The target is the transcriptional regulator MntR from Sutterella sp. AM11-39.

Target sequence: MSFASNPLIQQGTTTDHNGLTAIQADYLEIIYEELLVNGSARGCAIAKAANVTRSTVTSTMRALKEMGFIHYEPYGTITLTEKGLSTAKDLRRRRQAIEAFFTDIFGTPPQIARELADMNKHGAPDKMVSSLQRLTRFIRAHKDEWLAWERQEASEKPHA

Starting nanobody, numbered sequentially rather than by an antibody scheme: QVQLQESGGGLVQAGGSLRLSCAASGRTDDIVIIGWFRQAPGKEREFVAAILTSRGRTKYVDSVKGRFTISRDNSKNTVYLEMNSLKPEDTAVYYCGANDPTVVDISDEKFYGYWGQGTQVTVSS

Backbone model:
Amino acid sequence: MSFASNPLIQQGTTTDHNGLTAIQADYLEIIYEELLVNGSARGCAIAKAANVTRSTVTSTMRALKEMGFIHYEPYGTITLTEKGLSTAKDLRRRRQAIEAFFTDIFGTPPQIARELADMNKHGAPDKMVSSLQRLTRFIRAHKDEWLAWERQEASEKPHA
Amino acid sequence: QVQLQESGGGLVQAGGSLRLSCAASGRTDDIVIIGWFRQAPGKEREFVAAILTSRGRTKYVDSVKGRFTISRDNSKNTVYLEMNSLKPEDTAVYYCGANDPTVVDISDEKFYGYWGQGTQVTVSS
């Protein structure tokens, strides 16, 4: 049938175990970062950080409010509920784990590592994230052996 | 669990430049912020600058905006503070701190759980 028409190509619409789409998860993290940096989160600052219109922010904020992740008032600031804070911290930890794996182990350029982490933080299973963290620590502790294996593997692959 | 080591301090004339480094090691997986604070003799420790580890968002105290730049090298787990146009008022012991705070102001030292030993910066007139 049609491999090219797979609905999963529209990845921004899948939800995680909290019911969040990837885009909603990104917004929740941006709110968290605004609160950390500025002590308050306002719609205009979020729109700038996400590089979107204020109307797009408003619709996403209403959705996050209805799902119980934020407190949102038209003239006030945006704050996180306990559920929102817990979720935002988990998403950040997942993104940091994936990003560190790519930068530290594969030497992936920082911009690309951030993009890969952003794409995968939402859907990556918890066990996968924790395994990446453990592998990263193991490789860091055995870095010389790892580099020697990689040099050996690169020189032997052309022999096929 | 997390160890922080500052370096790069020294003596410099007013108008000069220095680059401080804060190298983080150990279990850094949960570190959300790394920040610089400074303490002049007889004064309270004060916030200088901070950077979020994931998206690189930054915050500066007003007195250093435009003169200091905080940045991060993810591959080395190192945060830098580039200090330009230094003034005698910048003389202090500079400390780096790190933590995984809740919803708080990252300019508040009480929310940093790990600290380095400090590095002296002296700016002579």
């Amino acid at each position: 049938m049609s491999f090219a028409s797979n609905p999963l190509i529209q990845q921004g619409t899948t939800t995680d175990h909290n019911g969040l789409t990837a885009i909603q998860a990104d917004y929740l993290e941006i709110i968290y970062e605004e609160l950390l940096v500025n002590g308050s989160a306002r719609g205009c600052a979020i729109a700038k950080a996400a590089n979107v219109t204020r109307s797009t922010v408003t619709s996403t904020m209403r959705a996050l409010k209805e799902m119980g992740f934020i407190h949102y008032e038209p003239y006030g600031t945006i704050t996180l509920t306990e559920k929102g804070l817990s979720t935002a911290k988990d998403l950040r930890r997942r993104r940091q784990a994936i990003e560190a794996f790519f930068t530290d182990i594969f030497g992936t350029p920082p911009q690309i590592a951030r993009e890969l982490a952003d794409m995968n933080k939402h859907g990556a299973p918890d066990k996968m994230v924790s395994s990446l963290q453990r592998l990263t620590r193991f490789i860091r502790a055995h870095k010389d052996e790892w580099l020697a294996w990689e040099r050996q593997e690169a020189s032997e692959k052309p022999h096929a | 669990q997390v160890q922080l080591q500052e370096s790069g301090g020294g003596l410099v004339q007013a108008g000069g430049s220095l680059r401080l480094s804060c190298a983080a090691s150990g279990r850094t997986d949960d570190i959300v912020i790394i920040g610089w604070f400074r303490q002049a003799p007889g004064k309270e420790r004060e916030f200088v600058a901070a950077i979020l580890t994931s998206r690189g968002r930054t915050k500066y105290v007003d007195s250093v905006k435009g003169r200091f730049t905080i940045s991060r090298d993810n591959s080395k787990n190192t945060v830098y503070l580039e200090m330009n146009s230094l003034k005698p008022e910048d003389t202090a012991v500079y400390y780096c701190g790190a933590n995984d705070p809740t919803v708080v102001d990252i300019s508040d030292e009480k929310f940093y759980g790990y600290w380095g030993q400090g590095t002296q910066v002296t700016v002579s007139s």

All structures and binding changes here are computed predictions, unconfirmed by measurement.

## Trial 1: Asp29 and Ile31

The binder's CDR1 takes threonine in place of Asp29 and lysine in place of Ile31. Asp29 forms a salt bridge with target Arg137 and rests against Gln133, while Ile31 grazes target Gln96.

Against the target, this form is predicted to perform far worse than its parent, the starting design. No reliable pose emerges. Removing an acid and adding a base near a target arginine may be unfavorable, though neither swap is tested alone.

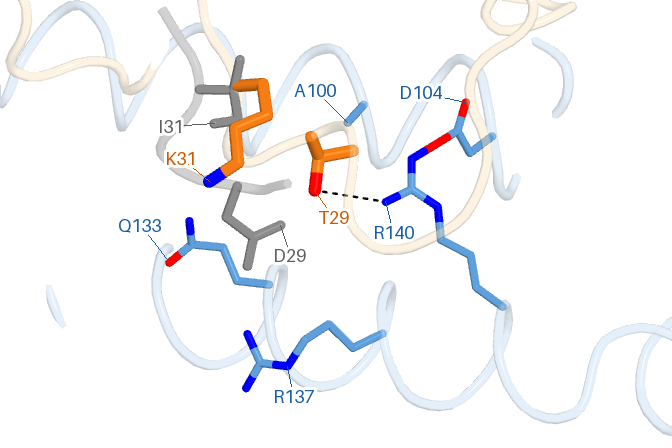
Threonine in place of Asp29 and lysine in place of Ile31, with old side chains gray, new ones orange, and target residues including Gln133, Arg137 and Arg140 blue. Only one of the repeated predictions is pictured each time, with dashes for its possible hydrogen bonds; only those that persist from model to model count as bonds in the text.

## Trial 2: Pro101

Lysine goes in place of Pro101, a CDR3 residue that only brushes target Lys89.

With this swap, the binder is predicted to bind more tightly, and it becomes the parent. Lys101 makes no lasting target contact, but neighboring Thr102 gains a hydrogen bond to target Lys89, while binder Ser54 loses one to target Glu33. Releasing proline's backbone constraint may let the loop settle better.

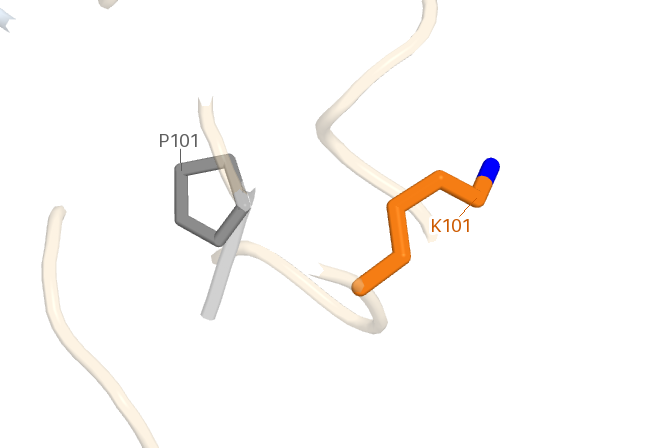
Lysine in place of Pro101, with the old binder overlaid on the new pose and no target residue near enough to draw.

## Trial 3: Leu52, Thr53 and Arg57

CDR2 takes isoleucine in place of Leu52, asparagine in place of Thr53 and tyrosine in place of Arg57. Leu52 lies against target Glu33, Val37 and Arg92, and Thr53 hydrogen-bonds to target Gln96. Arg57 pairs with target Glu34 and touches Val37.

Predicted binding suffers badly, and the complex cannot be modelled with confidence. Tyrosine cannot preserve the salt bridge, which is one plausible cost among the three swaps.

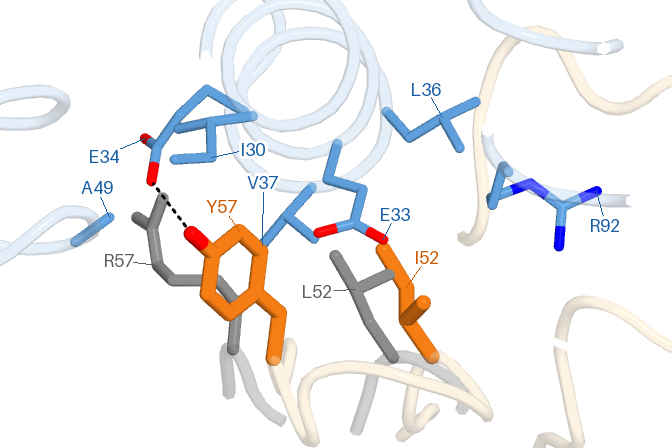
Tyrosine in place of Arg57 and isoleucine in place of Leu52, near target Glu33, Glu34, Val37 and Arg92.

## Trial 4: Thr28, Ser54 and Arg55

Valine goes in place of Thr28 in CDR1, with alanine in place of Ser54 and glutamate in place of Arg55 in CDR2. Thr28 skims target Gln96 and Arg140. Ser54 touches target Arg92 and hydrogen-bonds to Arg95. Arg55 pairs with target Glu33 but sits near the positive Arg95 and Lys121.

Following these swaps, the modelled complex shows essentially unchanged binding, so the parent stays. Glu55 forms salt bridges with target Arg92 and Arg95 but approaches the negative Glu29. Val28 skims target Arg140, and Ala54 meets target Gln96, to which binder Thr53 loses its bond. Binder Arg57 gains a salt bridge with target Glu33. This mixed patch seems to offer either charge both partners and repulsion.

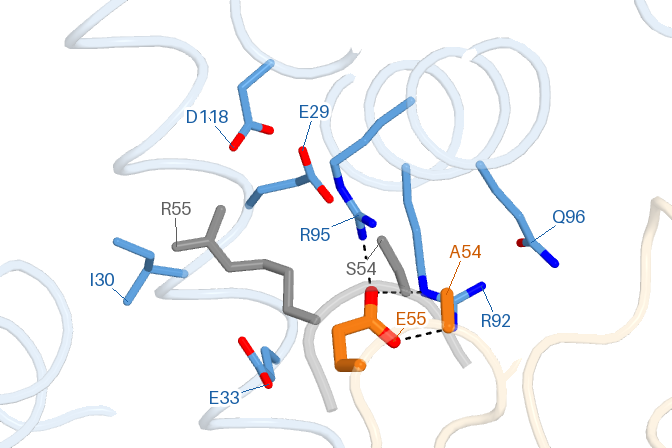
Glutamate in place of Arg55 and alanine in place of Ser54, near target Glu29, Glu33, Arg92, Arg95 and Gln96.

## Trial 5: Thr53, Arg55 and Val103

The swaps are serine in place of Thr53, leucine in place of Arg55 and serine in place of Val103. The first two residues bond to target Gln96 and Glu33 respectively, while Val103, in CDR3, rests on target Leu36.

With all three included, the binder is expected to fall far short of the parent, and its placement is uncertain. Losing a charge pair and a hydrophobic contact together could explain this.

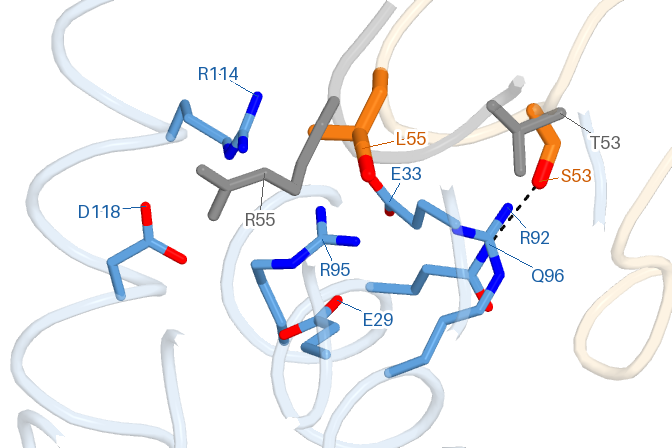
Leucine in place of Arg55 and serine in place of Thr53, near target Glu33, Arg95 and Gln96.

## Trial 6: Val32, Thr102 and Ile106

The binder takes isoleucine in place of Val32, glycine in place of Thr102 and valine in place of Ile106. Val32, in CDR1, meets target Arg92 through packing and a backbone hydrogen bond. In CDR3, Thr102 bonds to target Lys89, while Ile106 covers target Leu36 and Val37 and bonds backbone to backbone with Leu36.

In the predictions, the combination compromises binding. Ile32 keeps both contacts, and the Gly102 backbone bonds to target Tyr32. Val106 retains only its packing against target Leu36, which binder Val103 leaves. Gains elsewhere, including a salt bridge from Asp29 to target Arg140, apparently fail to offset the loosened CDR3 contacts.

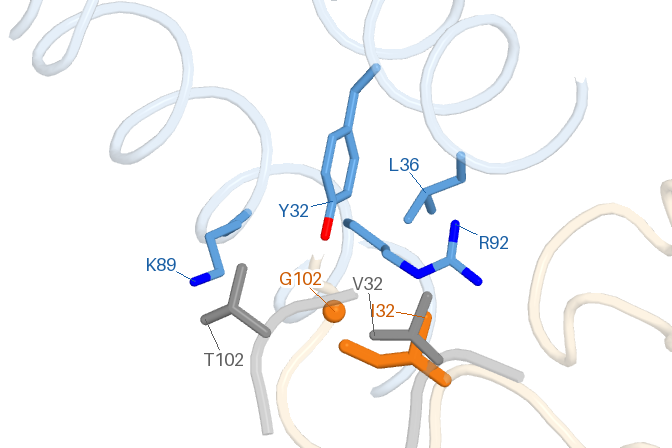
Isoleucine in place of Val32 and glycine in place of Thr102, near target Tyr32, Leu36, Lys89 and Arg92.

## Trial 7: Ser54, Thr58 and Ile106

Asparagine goes in place of Ser54, tyrosine in place of Thr58 and phenylalanine in place of Ile106. Ser54 contacts target Arg92 and Arg95, Thr58 in CDR2 grazes target Val37, and Ile106 covers target Leu36 and Val37.

This form is predicted to perform far worse than the parent, with no dependable pose. All three side chains grow, so crowding is possible, but no single swap can be blamed.

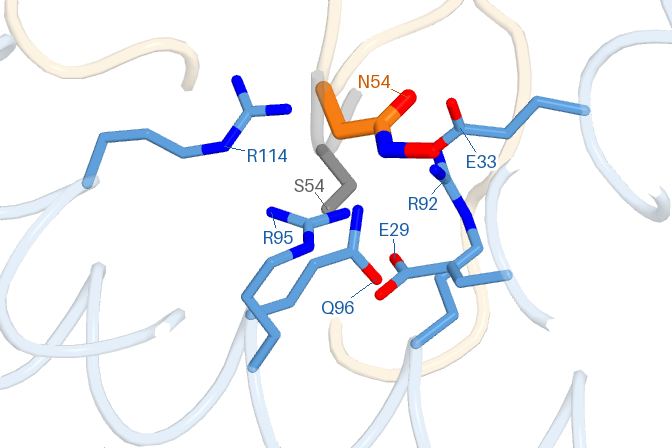
Asparagine in place of Ser54, near target Glu33, Arg92, Arg95 and Gln96.

## Trial 8: Thr102

Glycine in place of Thr102 now comes alone, removing the side chain of the residue that bonds to target Lys89.

With this swap, the binder is predicted to bind less tightly. Gly102 only brushes target Tyr32 and Lys89, and binder Ile106 loses its backbone bond to target Leu36 and its contact with Val37. New CDR2 contacts with target Leu36 and Glu33 do not compensate. Glycine's flexibility may unsettle CDR3, which could also account for trial 6.

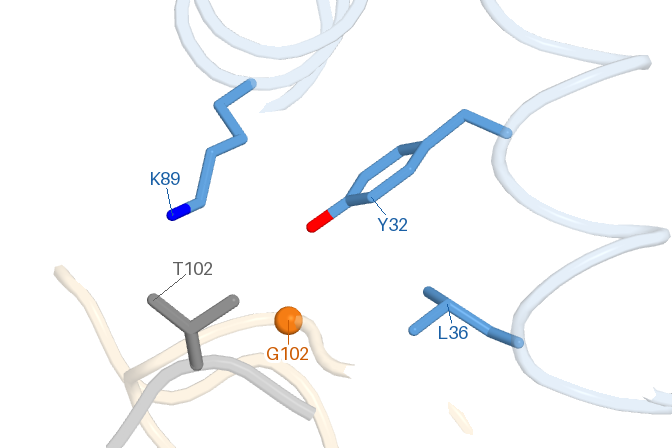
Glycine in place of Thr102, near target Tyr32, Leu36 and Lys89.

## Trial 9: Ile106

Proline goes in place of Ile106, which lies on target Leu36 and Val37 and shares a backbone hydrogen bond with Leu36.

Computed binding suffers severely, and no convincing pose remains. Proline lacks an amide hydrogen and restricts backbone shape, so it probably disrupts that backbone pairing.

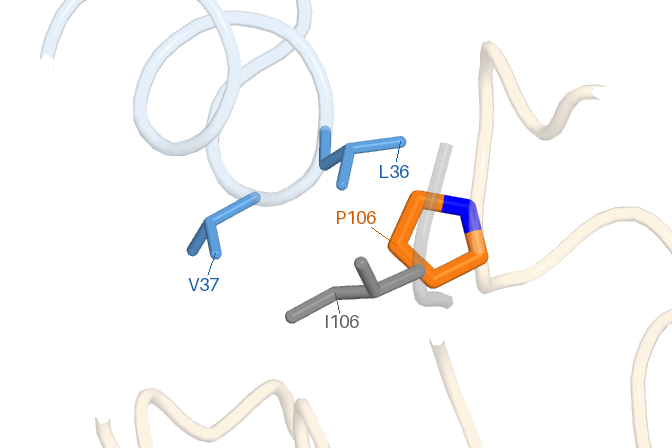
Proline in place of Ile106, beside target Leu36 and Val37.

## Trial 10: Thr53, Ser54 and Val104

The binder takes tyrosine in place of Thr53, tryptophan in place of Ser54 and phenylalanine in place of Val104. Thr53 and Ser54 bond to target Gln96 and Arg95 respectively, while Val104 in CDR3 skims target Leu35 and Leu36.

Following these swaps, the complex shows greatly impaired predicted binding and no trustworthy arrangement. Aromatic rings may not fit where small polar residues approach the target helix, although the three effects cannot be separated.

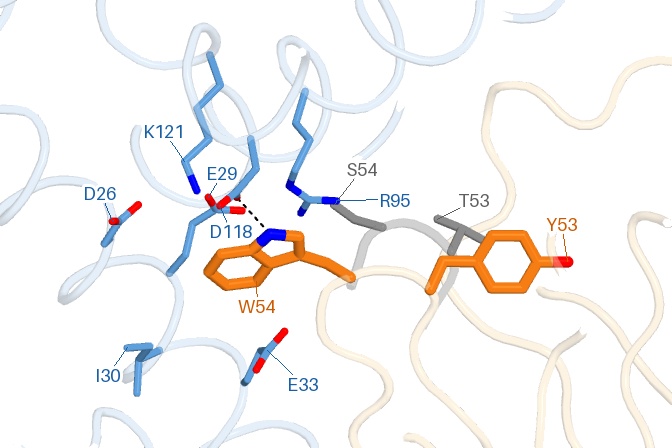
Tryptophan in place of Ser54 and tyrosine in place of Thr53, near target Glu29, Glu33 and Arg95.

## Trial 11: Ile31, Ser54 and Ile106

Methionine goes in place of Ile31, phenylalanine in place of Ser54 and tryptophan in place of Ile106. On the target, the first grazes Gln96, the second contacts Arg92 and Arg95, and the third covers Leu36 and Val37.

As long as these swaps are included, the binder is expected to trail the parent by a wide margin. It cannot be placed reliably. As in trial 7, added bulk at binder positions 54 and 106 is a suspect.

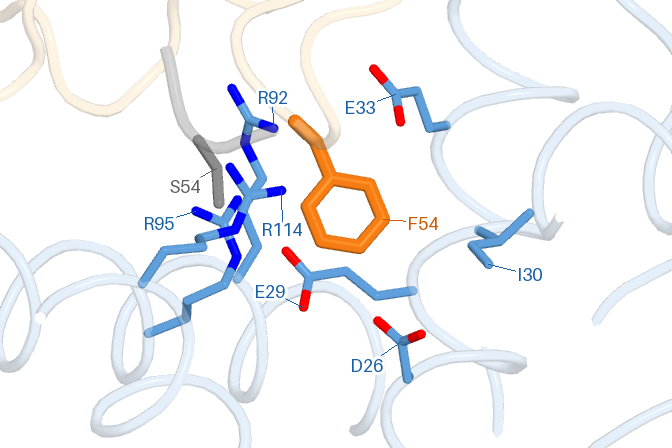
Phenylalanine in place of Ser54, near target Glu33, Arg92 and Arg95.

## Trial 12: Leu52

Tryptophan goes in place of Leu52, which nestles among target Glu33, Val37 and Arg92.

By the computation, this swap sharply compromises binding and leaves the pose unresolved. The large indole ring probably overfills a space suited to leucine.

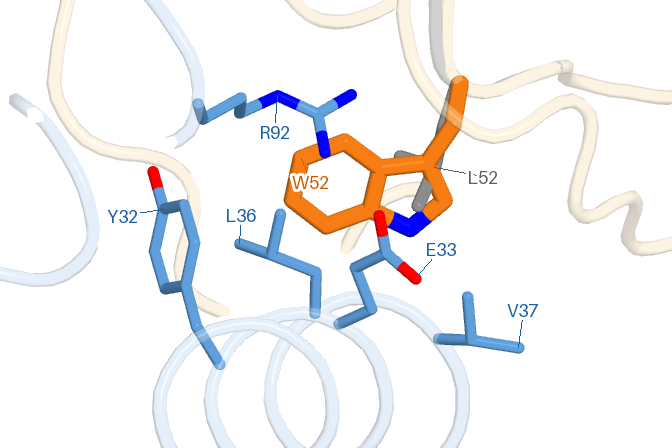
Tryptophan in place of Leu52, overlaid on the parent's pose near target Glu33, Leu36, Val37 and Arg92.

## Trial 13: Val32, Thr102 and Glu109

The swaps are isoleucine in place of Val32, serine in place of Thr102 and isoleucine in place of Glu109. Val32 contacts target Arg92, Thr102 bonds to target Lys89, and Glu109 in CDR3 has no persistent target partner.

Against the target, this form is predicted to perform better than the parent, and all three swaps carry forward. Ile32 rests on target Arg92 without the backbone bond, Ser102 only brushes target Lys89, and Ile109 finds no lasting partner. These contacts do not explain the gain.

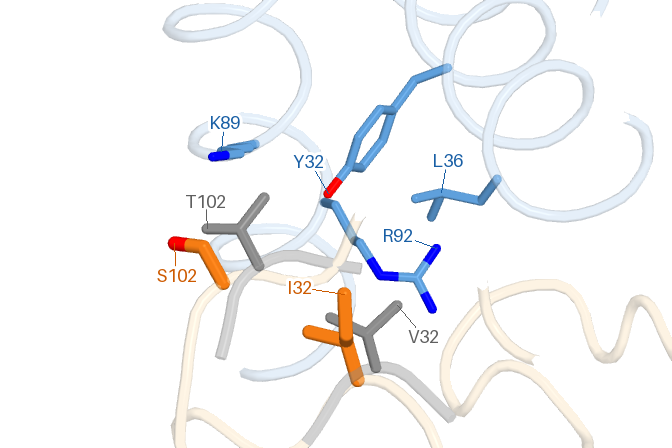
Isoleucine in place of Val32 and serine in place of Thr102, near target Tyr32, Leu36, Lys89 and Arg92.

## Trial 14: Asp105 and Ile106

CDR3 takes valine in place of both Asp105 and Ile106. Asp105 grazes target Leu36, while Ile106 bonds to that residue's backbone and covers it and target Val37.

With both swaps, the binder is predicted to bind more tightly, and it becomes the parent. Val105 skims target Leu35, Leu36, Val37 and Gly39, and Val106 keeps the bond and packing with Leu36. Binder Ile32 and Leu52 now reach target Leu36 too, and Leu52 gains contact with target Val37, though binder Lys59 loses its bond to the Val37 backbone. Together, the swaps may let a nonpolar cluster close around target Leu36.

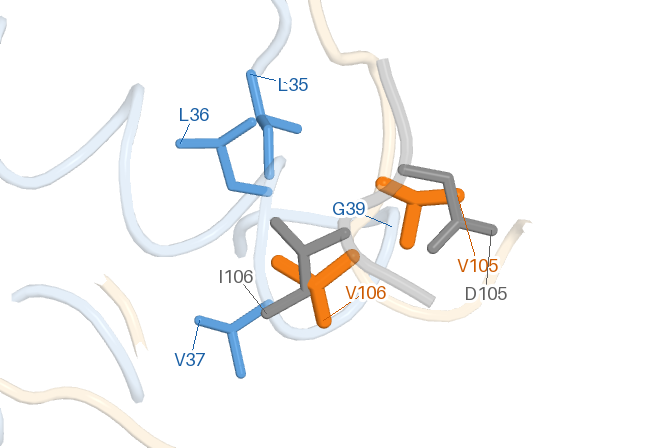
Valine in place of both Ile106 and Asp105, near target Leu35, Leu36, Val37 and Gly39.

## Trial 15: Val105

Proline goes in place of Val105, which lightly touches target Leu35, Leu36, Val37 and Gly39.

Predicted binding suffers greatly. Pro105 still grazes target Leu36 and Gly39, but binder Ile32 and Val103 leave Leu36, and Ser102 loses the hydrogen bond it makes to target Lys89 in the current parent. Proline likely reshapes the loop and displaces its neighbors.

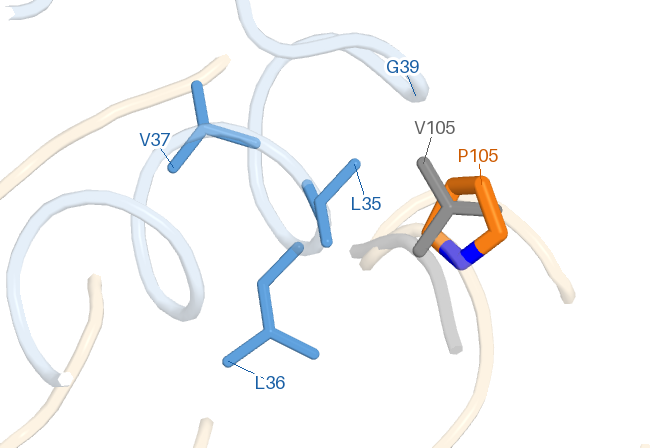
Proline in place of Val105, near target Leu35, Leu36, Val37 and Gly39.

## Trial 16: Ser107

Threonine goes in place of Ser107, a CDR3 residue without a stable target contact.

Following this swap, the modelled complex shows about the same binding, and the parent is kept. Thr107 also lacks a steady partner, although binder Lys59 gains a hydrogen bond to target Asn38. An extra methyl group away from the contact surface probably matters little.

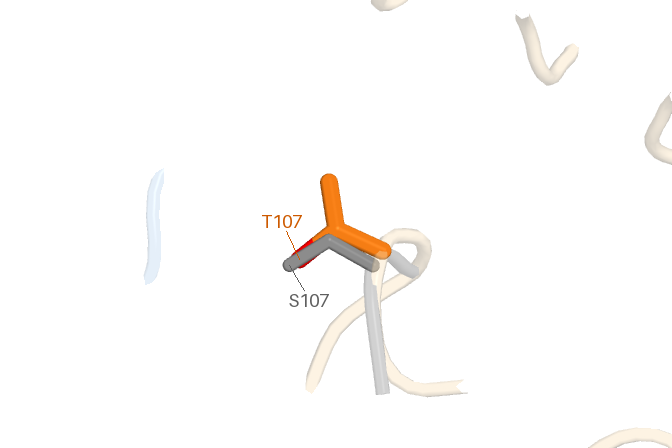
Threonine in place of Ser107, with no target residue near enough to draw.

## Trial 17: Ser54 and Val103

The binder takes alanine in place of Ser54, which bonds to target Arg95, and asparagine in place of Val103, which rests on target Leu36.

With both included, the binder is expected to underperform the parent. Ala54 touches target Arg92 and Asn103 shifts to target Leu85, while binder Ser102 gains contacts with target Tyr32 and Lys89. Because Ala54 also appears in the neutral trial 4, suspicion leans toward the polar Asn103, but neither swap is isolated.

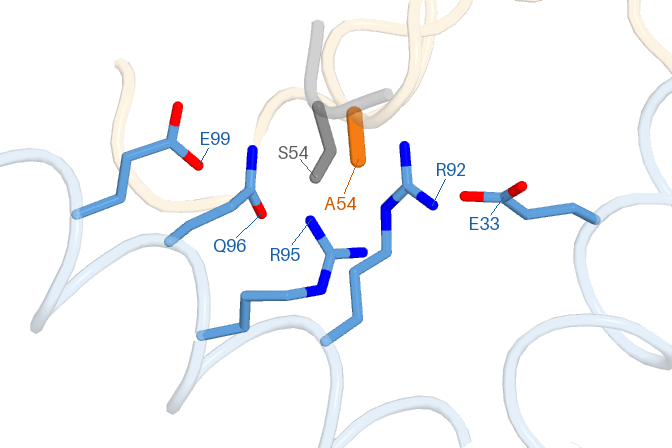
Alanine in place of Ser54, near target Arg92, Arg95 and Gln96.

## The resulting design

The best design is that of trial 14, predicted to bind far better than the start, with moderate confidence in its modelled interface. It carries Ile32, Lys101, Ser102, Val105, Val106 and Ile109.

Final sequence: QVQLQESGGGLVQAGGSLRLSCAASGRTDDIIIIGWFRQAPGKEREFVAAILTSRGRTKYVDSVKGRFTISRDNSKNTVYLEMNSLKPEDTAVYYCGANDKSVVVVSDIKFYGYWGQGTQVTVSS

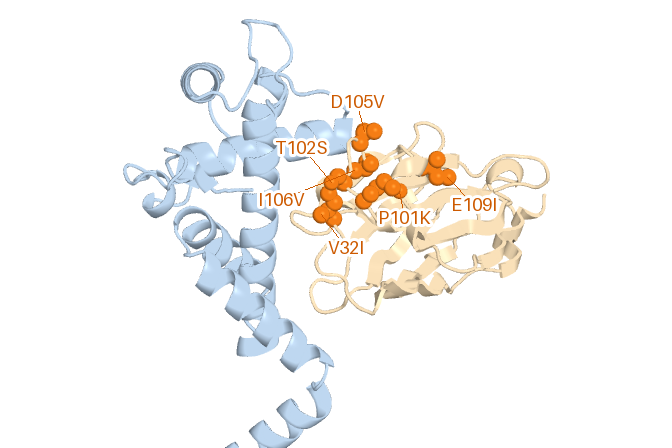
The whole final complex, with the target pale blue, the binder pale orange and side chains that differ from the start as orange spheres.

## What MntR wants from a binder

The predictions favor moderately sized aliphatic side chains around target Leu36 and Val37, supplied by binder Ile32, Leu52, Val103 and Val106, with Val105 at the edge and a backbone hydrogen bond from position 106 to target Leu36.

Around this cluster, they favor small hydroxyl-bearing residues at binder positions 53, 54 and 102, facing target Gln96, Arg95 and Lys89 respectively. The best model pairs binder Asp29 with target Arg137 and Arg140, and binder Arg57 with target Glu34. Binder Arg55 reaches target Glu29, Glu33 and Asp118, though glutamate is tolerated there in one combination. At binder position 101, lysine is preferred to proline, apparently for indirect reasons.

Single swaps in the binder argue against tryptophan at 52, glycine at 102 and proline at 105 or 106. Less certainly, because the swaps come in groups, the predictions also disfavor aromatic bulk at 53, 54 or 106, polar residues at 103, and loss of charge at 29, 55 or 57.